Engineer: What is the target, and where does the binder sit?

Analyst: It is a cytidyltransferase-like domain-containing protein from a Flavobacteriales bacterium. The binder, a nanobody, covers a site made of helices, loops and a little strand. All structures and outcomes here come from computation, not experiment.

Engineer: The target sequence is: MKEGEDKTAVFSFGRMNPPTTGHGKLIKKVMSVAKKVGGIPMIYPSKTEDKKKNPLTYKTKVEVLTDVFGDVINTNTNIKTPFDVLEYLNKKKFSKVVFVVGSDRVAEFQKNMSKFVESDLENIKDFSVVSAGDRDPDAEGVKGISGSKMREYVKKDKFKKFTVGLMTNNSKLAKKVFKELQKRMK

The starting nanobody, numbered sequentially rather than by an antibody scheme, is: QVQLVESGGGLVQAGGSLKVSCAASGRSFRFLDMAWFRQAPGKEREFVSGILHDGRTNYADSVKGRFTISRDNTKNTVSLQMDSLKPEDTAVYYCAAAYMSLYYDLDESDMKYWGQGTQVTVSS

Folding the sequences together gives this model.
């Protein structure tokens, strides 16, 4: 396979701390868009860890994500922002890239990332940002269960409510995630 | 790749002023969120001030009203003007950067590029 020719990536990026049903909707939208354009679907979970908004370890986050979505989940350790994904895809000679984001992020990222592609990246020739239809699952006030609401359920020891919003139905993983969050948010 | 080089540190008496600057290499400066952190001997590195790619600023409570952050996208620099300096401001000051994120966070864990630091010493 020749590098760069007709290679299309369709990606999204998120905190996913923890992964929620809202993130599941976003990932399914990435897969749907990728099918329509003949591209490769790619999800980049943020590697950031801290006590405030990123208490779940990257290892456990990836375990949950890959249990549900498999190979769509990309685990590049150098990626902290969507711009890092563009640099990576450019290095891998993708010529067409679509970024799928929450509706509240489309305008800003289309503007800034298009300029970045034009000025800094030589291999990406076609770049666009597509709305996922809903607001970013990591944004405040999203419809359904947000990452912050999930962390609140952990602080209040509300395991059953927590499992309703969690991406996976695997009870062992759900308990592992809940316990890890309890420990790391102290 | 982005490389950051701090300058302008030195010795100053309490109540004095000092300006530290950070020069960024590369053509991507306008897409970077920039921040200053500091680390005193024996202490954890802490956030001081940040400036987003669009000019929005943020300050740690301990420096509000005394420190002013600014950026110059034509010179690829970020500067921290430090007024009314106190001995407790003594530290190594680090410039840090990351490309704009979905979340506008300037926490230490969000930064990807770091300078080597510049020493600021405030004598009493």
């Amino acid at each position: 396979m020749k590098e760069g020719e007709d290679k299309t990536a369709v990606f999204s990026f998120g905190r996913m701390n923890p992964p929620t049903t809202g993130h599941g909707k976003l990932i399914k939208k990435v897969m749907s868009v990728a099918k329509k354009v003949g591209g490769i679907p790619m999800i980049y979970p943020s590697k950031t860890e801290d006590k405030k908004k990123n208490p779940l370890t990257y290892k456990t986050k990836v375990e949950v994500l890959t249990d549900v979505f498999g190979d769509v989940i990309n685990t590049n350790t150098n990626i902290k922002t969507p711009f890092d994904v563009l640099e990576y895809l450019n290095k891998k000679k993708f010529s067409k890239v679509v970024f799928v984001v929450g509706s509240d992020r489309v305008a800003e990222f289309q503007k800034n990332m298009s300029k970045f592609v034009e000025s800094d990246l030589e291999n990406i020739k076609d770049f666009s940002v597509v709305s996922a239809g809903d607001r970013d699952p990591d944004a405040e006030g999203v419809k359904g269960i947000s990452g912050s609401k999930m962390r609140e359920y952990v602080k209040k020891d509300k395991f059953k409510k927590f499992t309703v919003g969690l991406m996976t139905n695997n009870s062992k993983l759900a308990k592992k995630v809940f316990k890890e969050l309890q420990k790391r948010m102290k | 790749q982005v490389q950051l080089v701090e300058s302008g540190g030195g010795l100053v008496q309490a109540g004095g002023s000092l300006k530290v600057s950070c020069a960024a290499s590369g053509r991507s400066f306008r897409f970077l969120d920039m921040a200053w952190f500091r680390q005193a001997p024996g202490k954890e590195r802490e956030f001081v001030s940040g400036i987003l790619h669009d000019g929005r600023t943020n300050y740690a409570d301990s420096v509000k009203g005394r420190f002013t952050i600014s950026r110059d996208n034509t010179k690829n620099t970020v500067s921290l003007q430090m007024d009314s300096l106190k001995p407790e401001d003594t530290a190594v000051y680090y410039c840090a950067a990351a490309y704009m994120s979905l979340y506008y966070d300037l926490d230490e864990s969000d930064m990807k590029y770091w300078g080597q630091g510049t020493q600021v010493t405030v004598s009493s």

We compare each mutant with the incumbent, the best design so far. If we change Ser109 to Lys in CDR3, do we lose affinity?

Analyst: Yes, predicted affinity falls. Lysine keeps the backbone hydrogen bond to the target's Lys80 but loses serine's bond to Asp50. That loss, or added positive charge near Lys80, may be the cost.

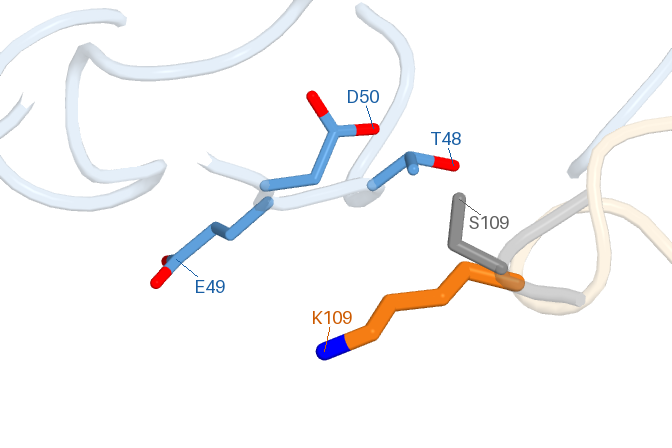
Ser109 to Lys near Thr48, Glu49 and Asp50, with the old side chain gray, the new one orange and target residues blue. Each close-up shows one of several predicted models, with close polar atoms joined by dashes; some don't hold up in repeat predictions, and the text doesn't count them.

Engineer: Tell me whether Arg30 to Asp in CDR1, with Tyr99 to Arg in CDR3, leaves binding better or worse.

Analyst: Much worse, by prediction. Tyr99 lies against the target's Phe83, Glu87 and Phe116, and hydrogen-bonds to Glu87. Arginine forms a salt bridge there but loses Phe116, while position 30 goes from marginal contact to nothing steady. Losing the aromatic ring may matter, though the edits aren't separated.

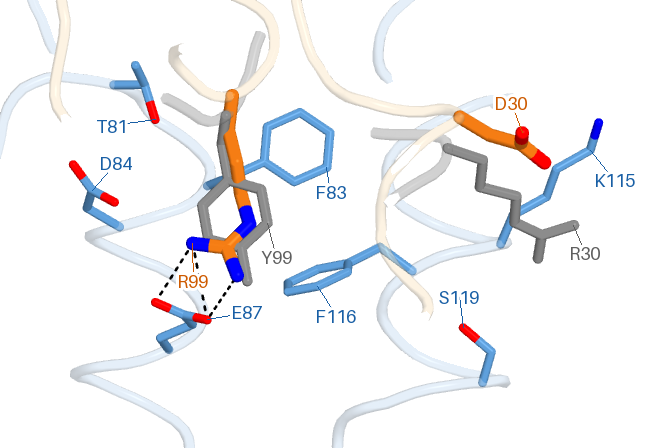
Tyr99 to Arg and Arg30 to Asp, with the target's Phe83, Glu87, Lys115 and Phe116.

Engineer: Does the nanobody bind better with Asp107 to Pro and Asp110 to Glu in CDR3?

Analyst: Yes, it is predicted to, and this becomes the incumbent. Proline removes a negative charge close to the target's Asp50. Glutamate, longer than the aspartate that only grazed the target, reaches a salt bridge with Arg15 and a hydrogen bond with Thr48. Either edit could help.

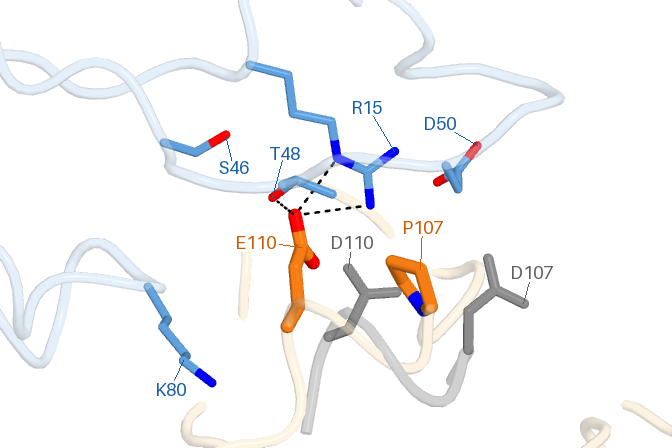
Asp107 to Pro and Asp110 to Glu, with the target's Arg15, Thr48 and Asp50.

Engineer: Would Tyr99 to Met and Leu102 to Lys, both in CDR3, hurt how it sticks?

Analyst: No, the predictions show no real effect, so the incumbent stays. Methionine retains the target's Phe83 and Phe116 but loses Glu87. Lysine keeps leucine's contacts with Phe13, Pro82 and Phe109, adding a salt bridge to Asp136 and a bond to Phe13's backbone. Gains and losses may cancel.

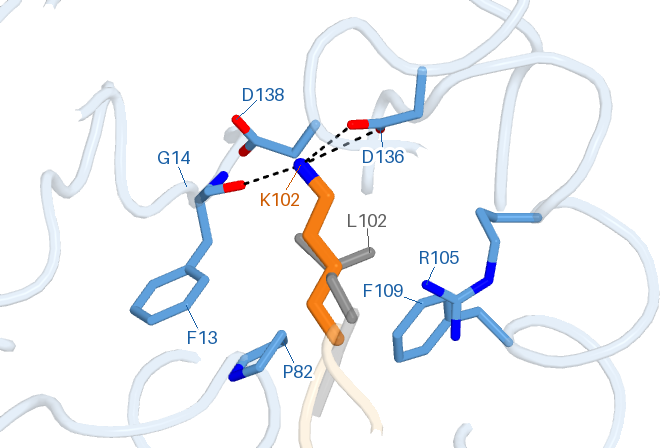
Leu102 to Lys among the target's Phe13, Pro82, Phe109 and Asp136.

Engineer: If we change Ser101 to Phe and Ser109 to Val in CDR3, do we lose affinity?

Analyst: Yes, predicted affinity drops sharply. Position 101 loses its backbone hydrogen bond to the target's Arg105, and position 109 its bond to Glu49's backbone. The replacements rest against Thr81 and Thr48, respectively, but those greasy contacts seem a poor exchange.

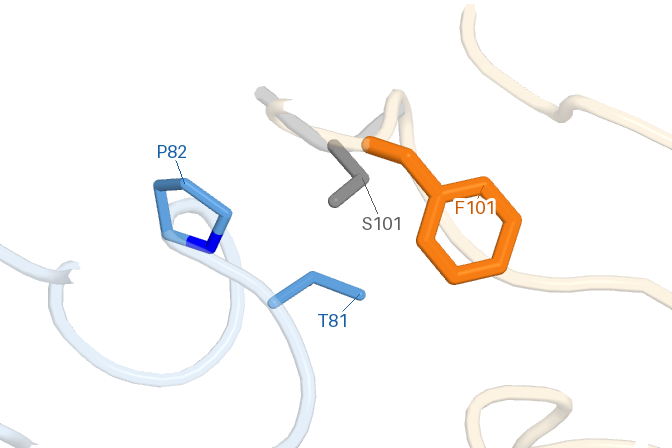
Ser101 to Phe beside the target's Thr81 and Pro82.

Engineer: Tell me whether Leu102 to Arg with Tyr103 to Arg, further along that loop, improves or weakens binding.

Analyst: It weakens predicted binding greatly, and the mutant can't be placed reliably, so its contacts are unknown. Leu102 ordinarily nestles among hydrophobic target residues, while Tyr103 hydrogen-bonds to Asp138 and Arg15's backbone. Bulky positive groups near the target's Arg15 and Arg105 may be unwelcome.

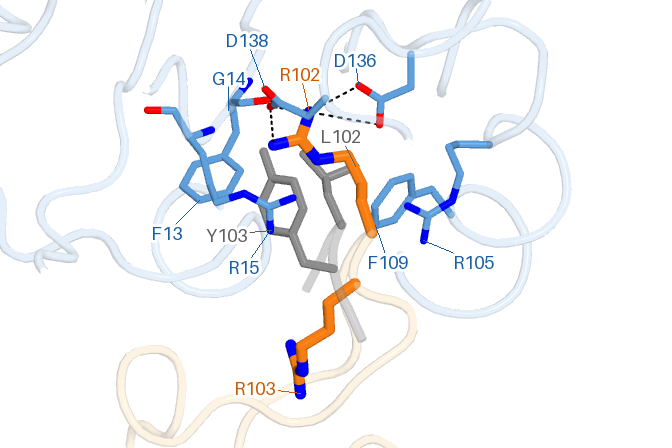
Leu102 to Arg and Tyr103 to Arg, with the target's Phe13, Arg15, Arg105 and Asp138.

Engineer: Does it bind better with Tyr103 to Gln and Tyr104 to Glu?

Analyst: No, far worse in the predictions. Gln103 still bonds to the target's Asp138 but loses Arg15's backbone. Glu104 swaps tyrosine's hydrogen bond with Arg105 for a salt bridge, yet sits near the like-charged Glu108. Either drawback could contribute.

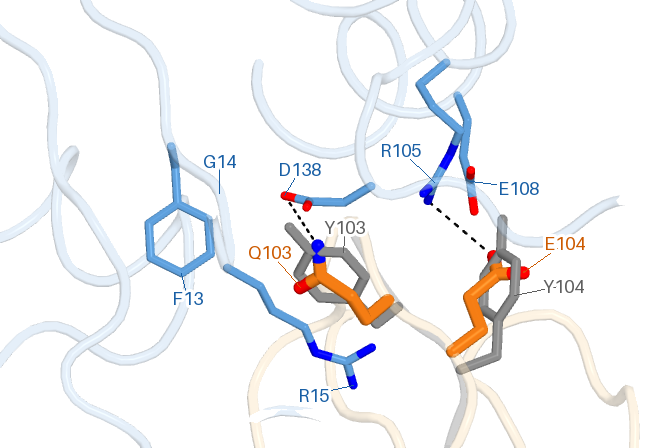
Tyr103 to Gln and Tyr104 to Glu, with the target's Arg15, Arg105, Glu108 and Asp138.

Engineer: Would Phe31 to Asp in CDR1 hurt binding?

Analyst: Yes, it's predicted to. The ring lies against the target's Phe83, Lys115 and Phe116, whereas aspartate only brushes Asn112 and Lys115. The binder's Tyr99 also loses Glu87. A short, charged side chain appears unable to cover this aromatic patch.

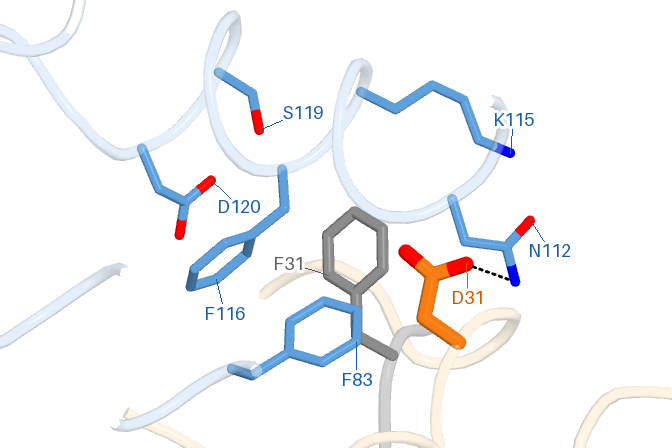
Phe31 to Asp near the target's Phe83, Lys115 and Phe116.

Engineer: If we change Ala98 to Arg and Ser109 to Asp in CDR3, do we lose affinity?

Analyst: No, we gain predicted affinity, and both edits carry forward. Asp109 keeps the bond to the target's Glu49 backbone, meets Thr48, and adds a salt bridge and backbone bond with Lys80. Arg98 makes fuller contact with Thr81 than alanine, despite approaching the positive Arg15. The credit can't be divided.

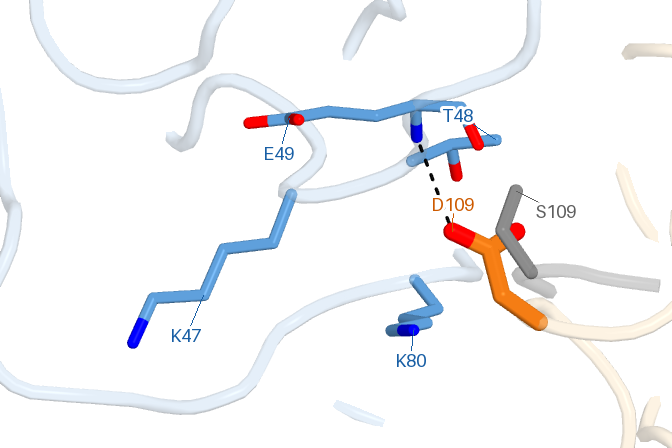
Ser109 to Asp with the target's Thr48, Glu49 and Lys80.

Engineer: Tell me whether Ser28 to His in CDR1 leaves binding better or worse.

Analyst: Neither; predicted binding is about equal, and serine stays. Histidine preserves the hydrogen bond to the target's Asp120 and leans on Phe116, but the extra contact brings no evident benefit.

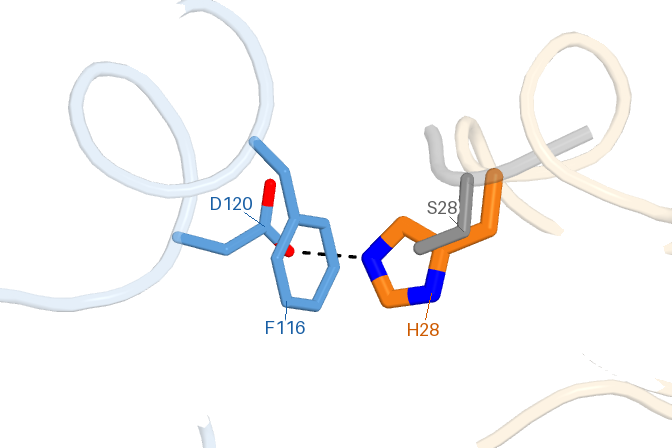
Ser28 to His beside the target's Phe116 and Asp120.

Engineer: Does it bind better with Ser28 to Thr?

Analyst: No, it's predicted to be about the same. Threonine loses the bond to the target's Asp120, and the binder's Tyr99 loses its bond to Glu87. Neither bond seems essential.

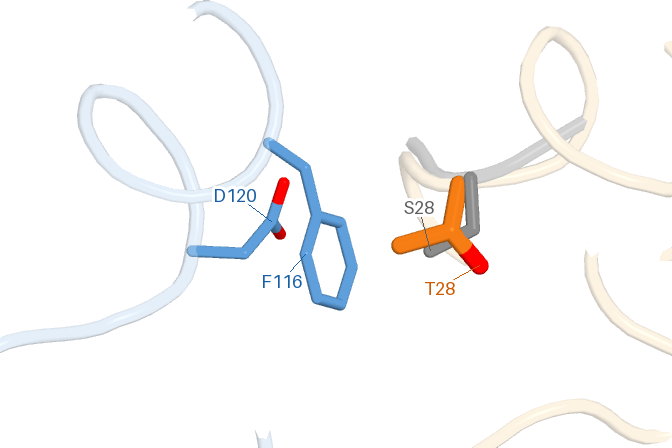
Ser28 to Thr beside the target's Phe116 and Asp120.

Engineer: Would Arg98 to Glu and Met100 to Pro in CDR3 hurt?

Analyst: Yes, they're expected to. Glu98 escapes the repulsion with the target's Arg15 only to meet another with Asp84. Pro100 keeps methionine's contacts with Phe83 and Phe109 but loses Glu108 and Asn112. The binder's Phe31 also leaves Phe83, suggesting a wider disturbance.

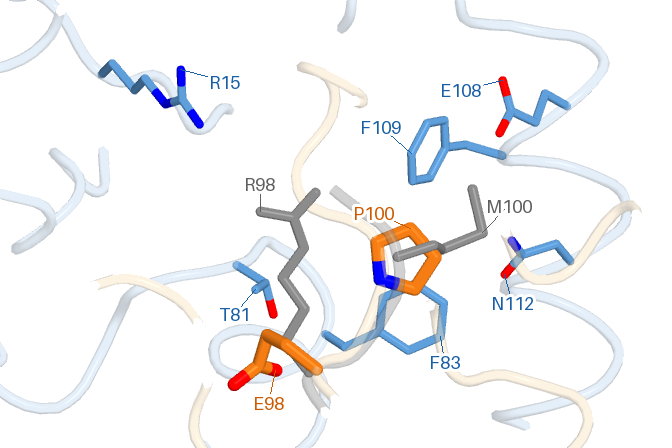
Arg98 to Glu and Met100 to Pro, with the target's Thr81, Phe83, Glu108 and Asn112.

Engineer: If we change Arg98 to Ala and Tyr104 to Gly, do we lose affinity?

Analyst: Yes, modelled affinity falls. Alanine gives up most of the contact with the target's Thr81. Tyr104 only skims Arg105 in this incumbent, and glycine has no steady partner. Lost contact at 98 or a floppier loop could explain it.

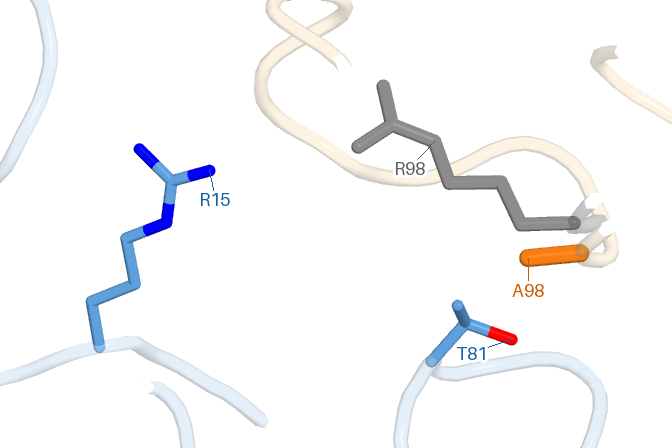
Arg98 to Ala near the target's Arg15 and Thr81.

Engineer: Tell me whether Arg27 to Thr in CDR1 helps or harms binding.

Analyst: Neither, according to the predictions, so arginine stays. Its hydrogen bond to the target's Ser119 backbone disappears and threonine hardly reaches Asp120, suggesting this edge contributes little.

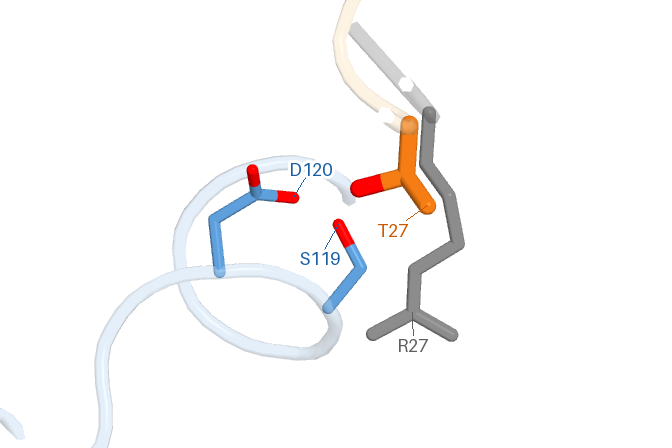
Arg27 to Thr near the target's Ser119 and Asp120.

Engineer: Does it bind better with Phe31 to Met and Tyr104 to Gln?

Analyst: No, computed binding is about the same, so neither is kept. Methionine loses the target's Phe83 but still covers Lys115 and Phe116, which aspartate failed to do. Gln104 stays peripheral, while the binder's His53 gains a bond to Glu108. Hydrophobic bulk may suffice at 31.

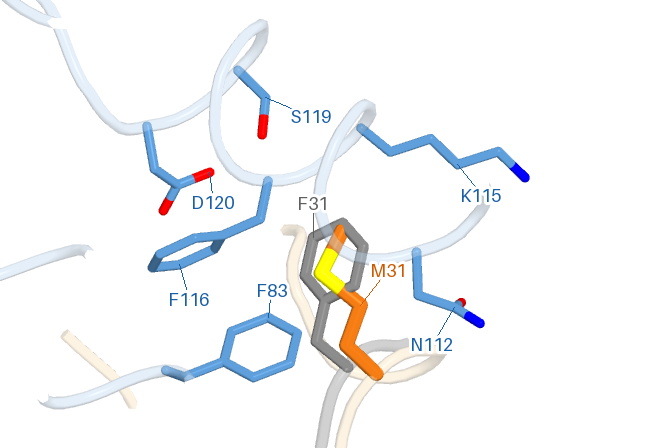
Phe31 to Met near the target's Phe83, Lys115 and Phe116.

Engineer: Would Met100 to Gln hurt?

Analyst: No, it's predicted to help, and it becomes the incumbent. Glutamine keeps the contacts with the target's Phe83 and Phe109, while its amide hydrogen-bonds to Glu108 and Asn112, which methionine merely touches. A similar length with a polar tip seems to suit this mixed surface.

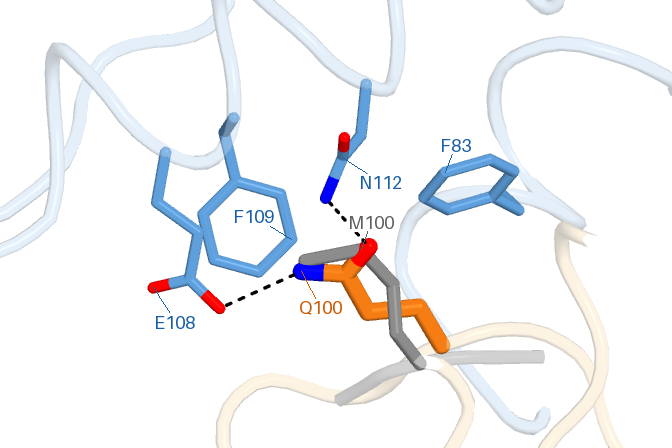
Met100 to Gln among the target's Phe83, Glu108, Phe109 and Asn112.

Engineer: If we change Asp105 to Gln in CDR3, do we lose affinity?

Analyst: Yes, predicted affinity declines. The salt bridge to the target's Arg15 goes, and neutral glutamine rests against Lys53 instead. This basic patch apparently prefers a negative partner.

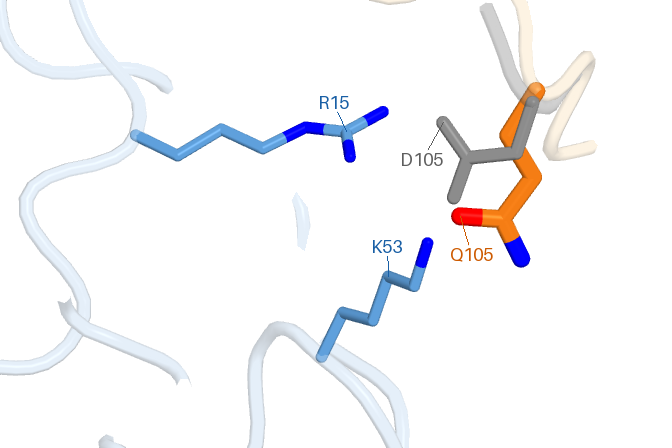
Asp105 to Gln near the target's Arg15 and Lys53.

Engineer: Tell me whether Ser28 to Thr with Tyr104 to Asp leaves binding better or worse.

Analyst: Neither; predicted binding is about level, and the incumbent stands. Thr28 trades the bond to the target's Asp120 for contact with Phe116, and position 104 goes from faint contact to none that persists. Both positions seem tolerant here.

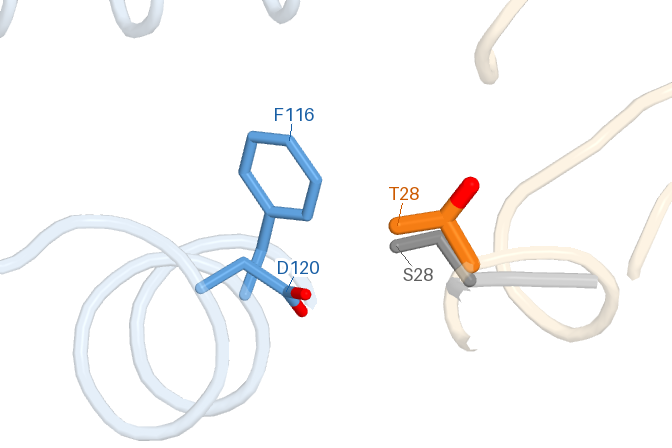
Ser28 to Thr, with the target's Phe116 and Asp120.

Engineer: Which design comes out best overall?

Analyst: The one carrying Ala98 to Arg, Met100 to Gln, Asp107 to Pro, Ser109 to Asp and Asp110 to Glu. Its modelled interface is confident, and it is predicted to bind far better than the start.

Its sequence is: QVQLVESGGGLVQAGGSLKVSCAASGRSFRFLDMAWFRQAPGKEREFVSGILHDGRTNYADSVKGRFTISRDNTKNTVSLQMDSLKPEDTAVYYCAARYQSLYYDLPEDEMKYWGQGTQVTVSS

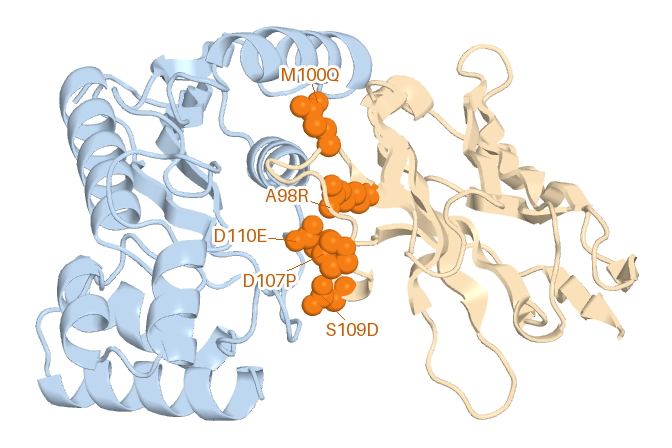
The final complex, with the target pale blue, the binder pale orange and changed side chains as orange spheres.

Engineer: So what does this target want from a binder?

Analyst: The predictions favor an interface led by CDR3, with hydrophobic side chains at binder positions 31 and 99 covering the target's Phe83 and Phe116. Gln100 suits the border between aromatic and polar residues. Position 102 appears to want a hydrocarbon stretch against Phe13, Pro82 and Phe109, and Tyr103 is worth keeping between Arg15 and Asp138.

They also favor acids at binder positions 105 and 110, facing the target's Arg15, and at 109, near Lys80, alongside Arg98 and Pro107. Of these, only Asp105 is tested alone. Positions 27 and 28 look forgiving, as does 104 in later designs, although the mutants with glutamate or glycine there fare worse.

The predictions argue against aspartate at 31, lysine at 109 and removing the charge at 105. With less certainty, since the edits come in pairs, they discourage arginine at 99, 102 or 103, phenylalanine at 101, proline at 100 and acids close to the target's Asp50, Asp84 or Glu108.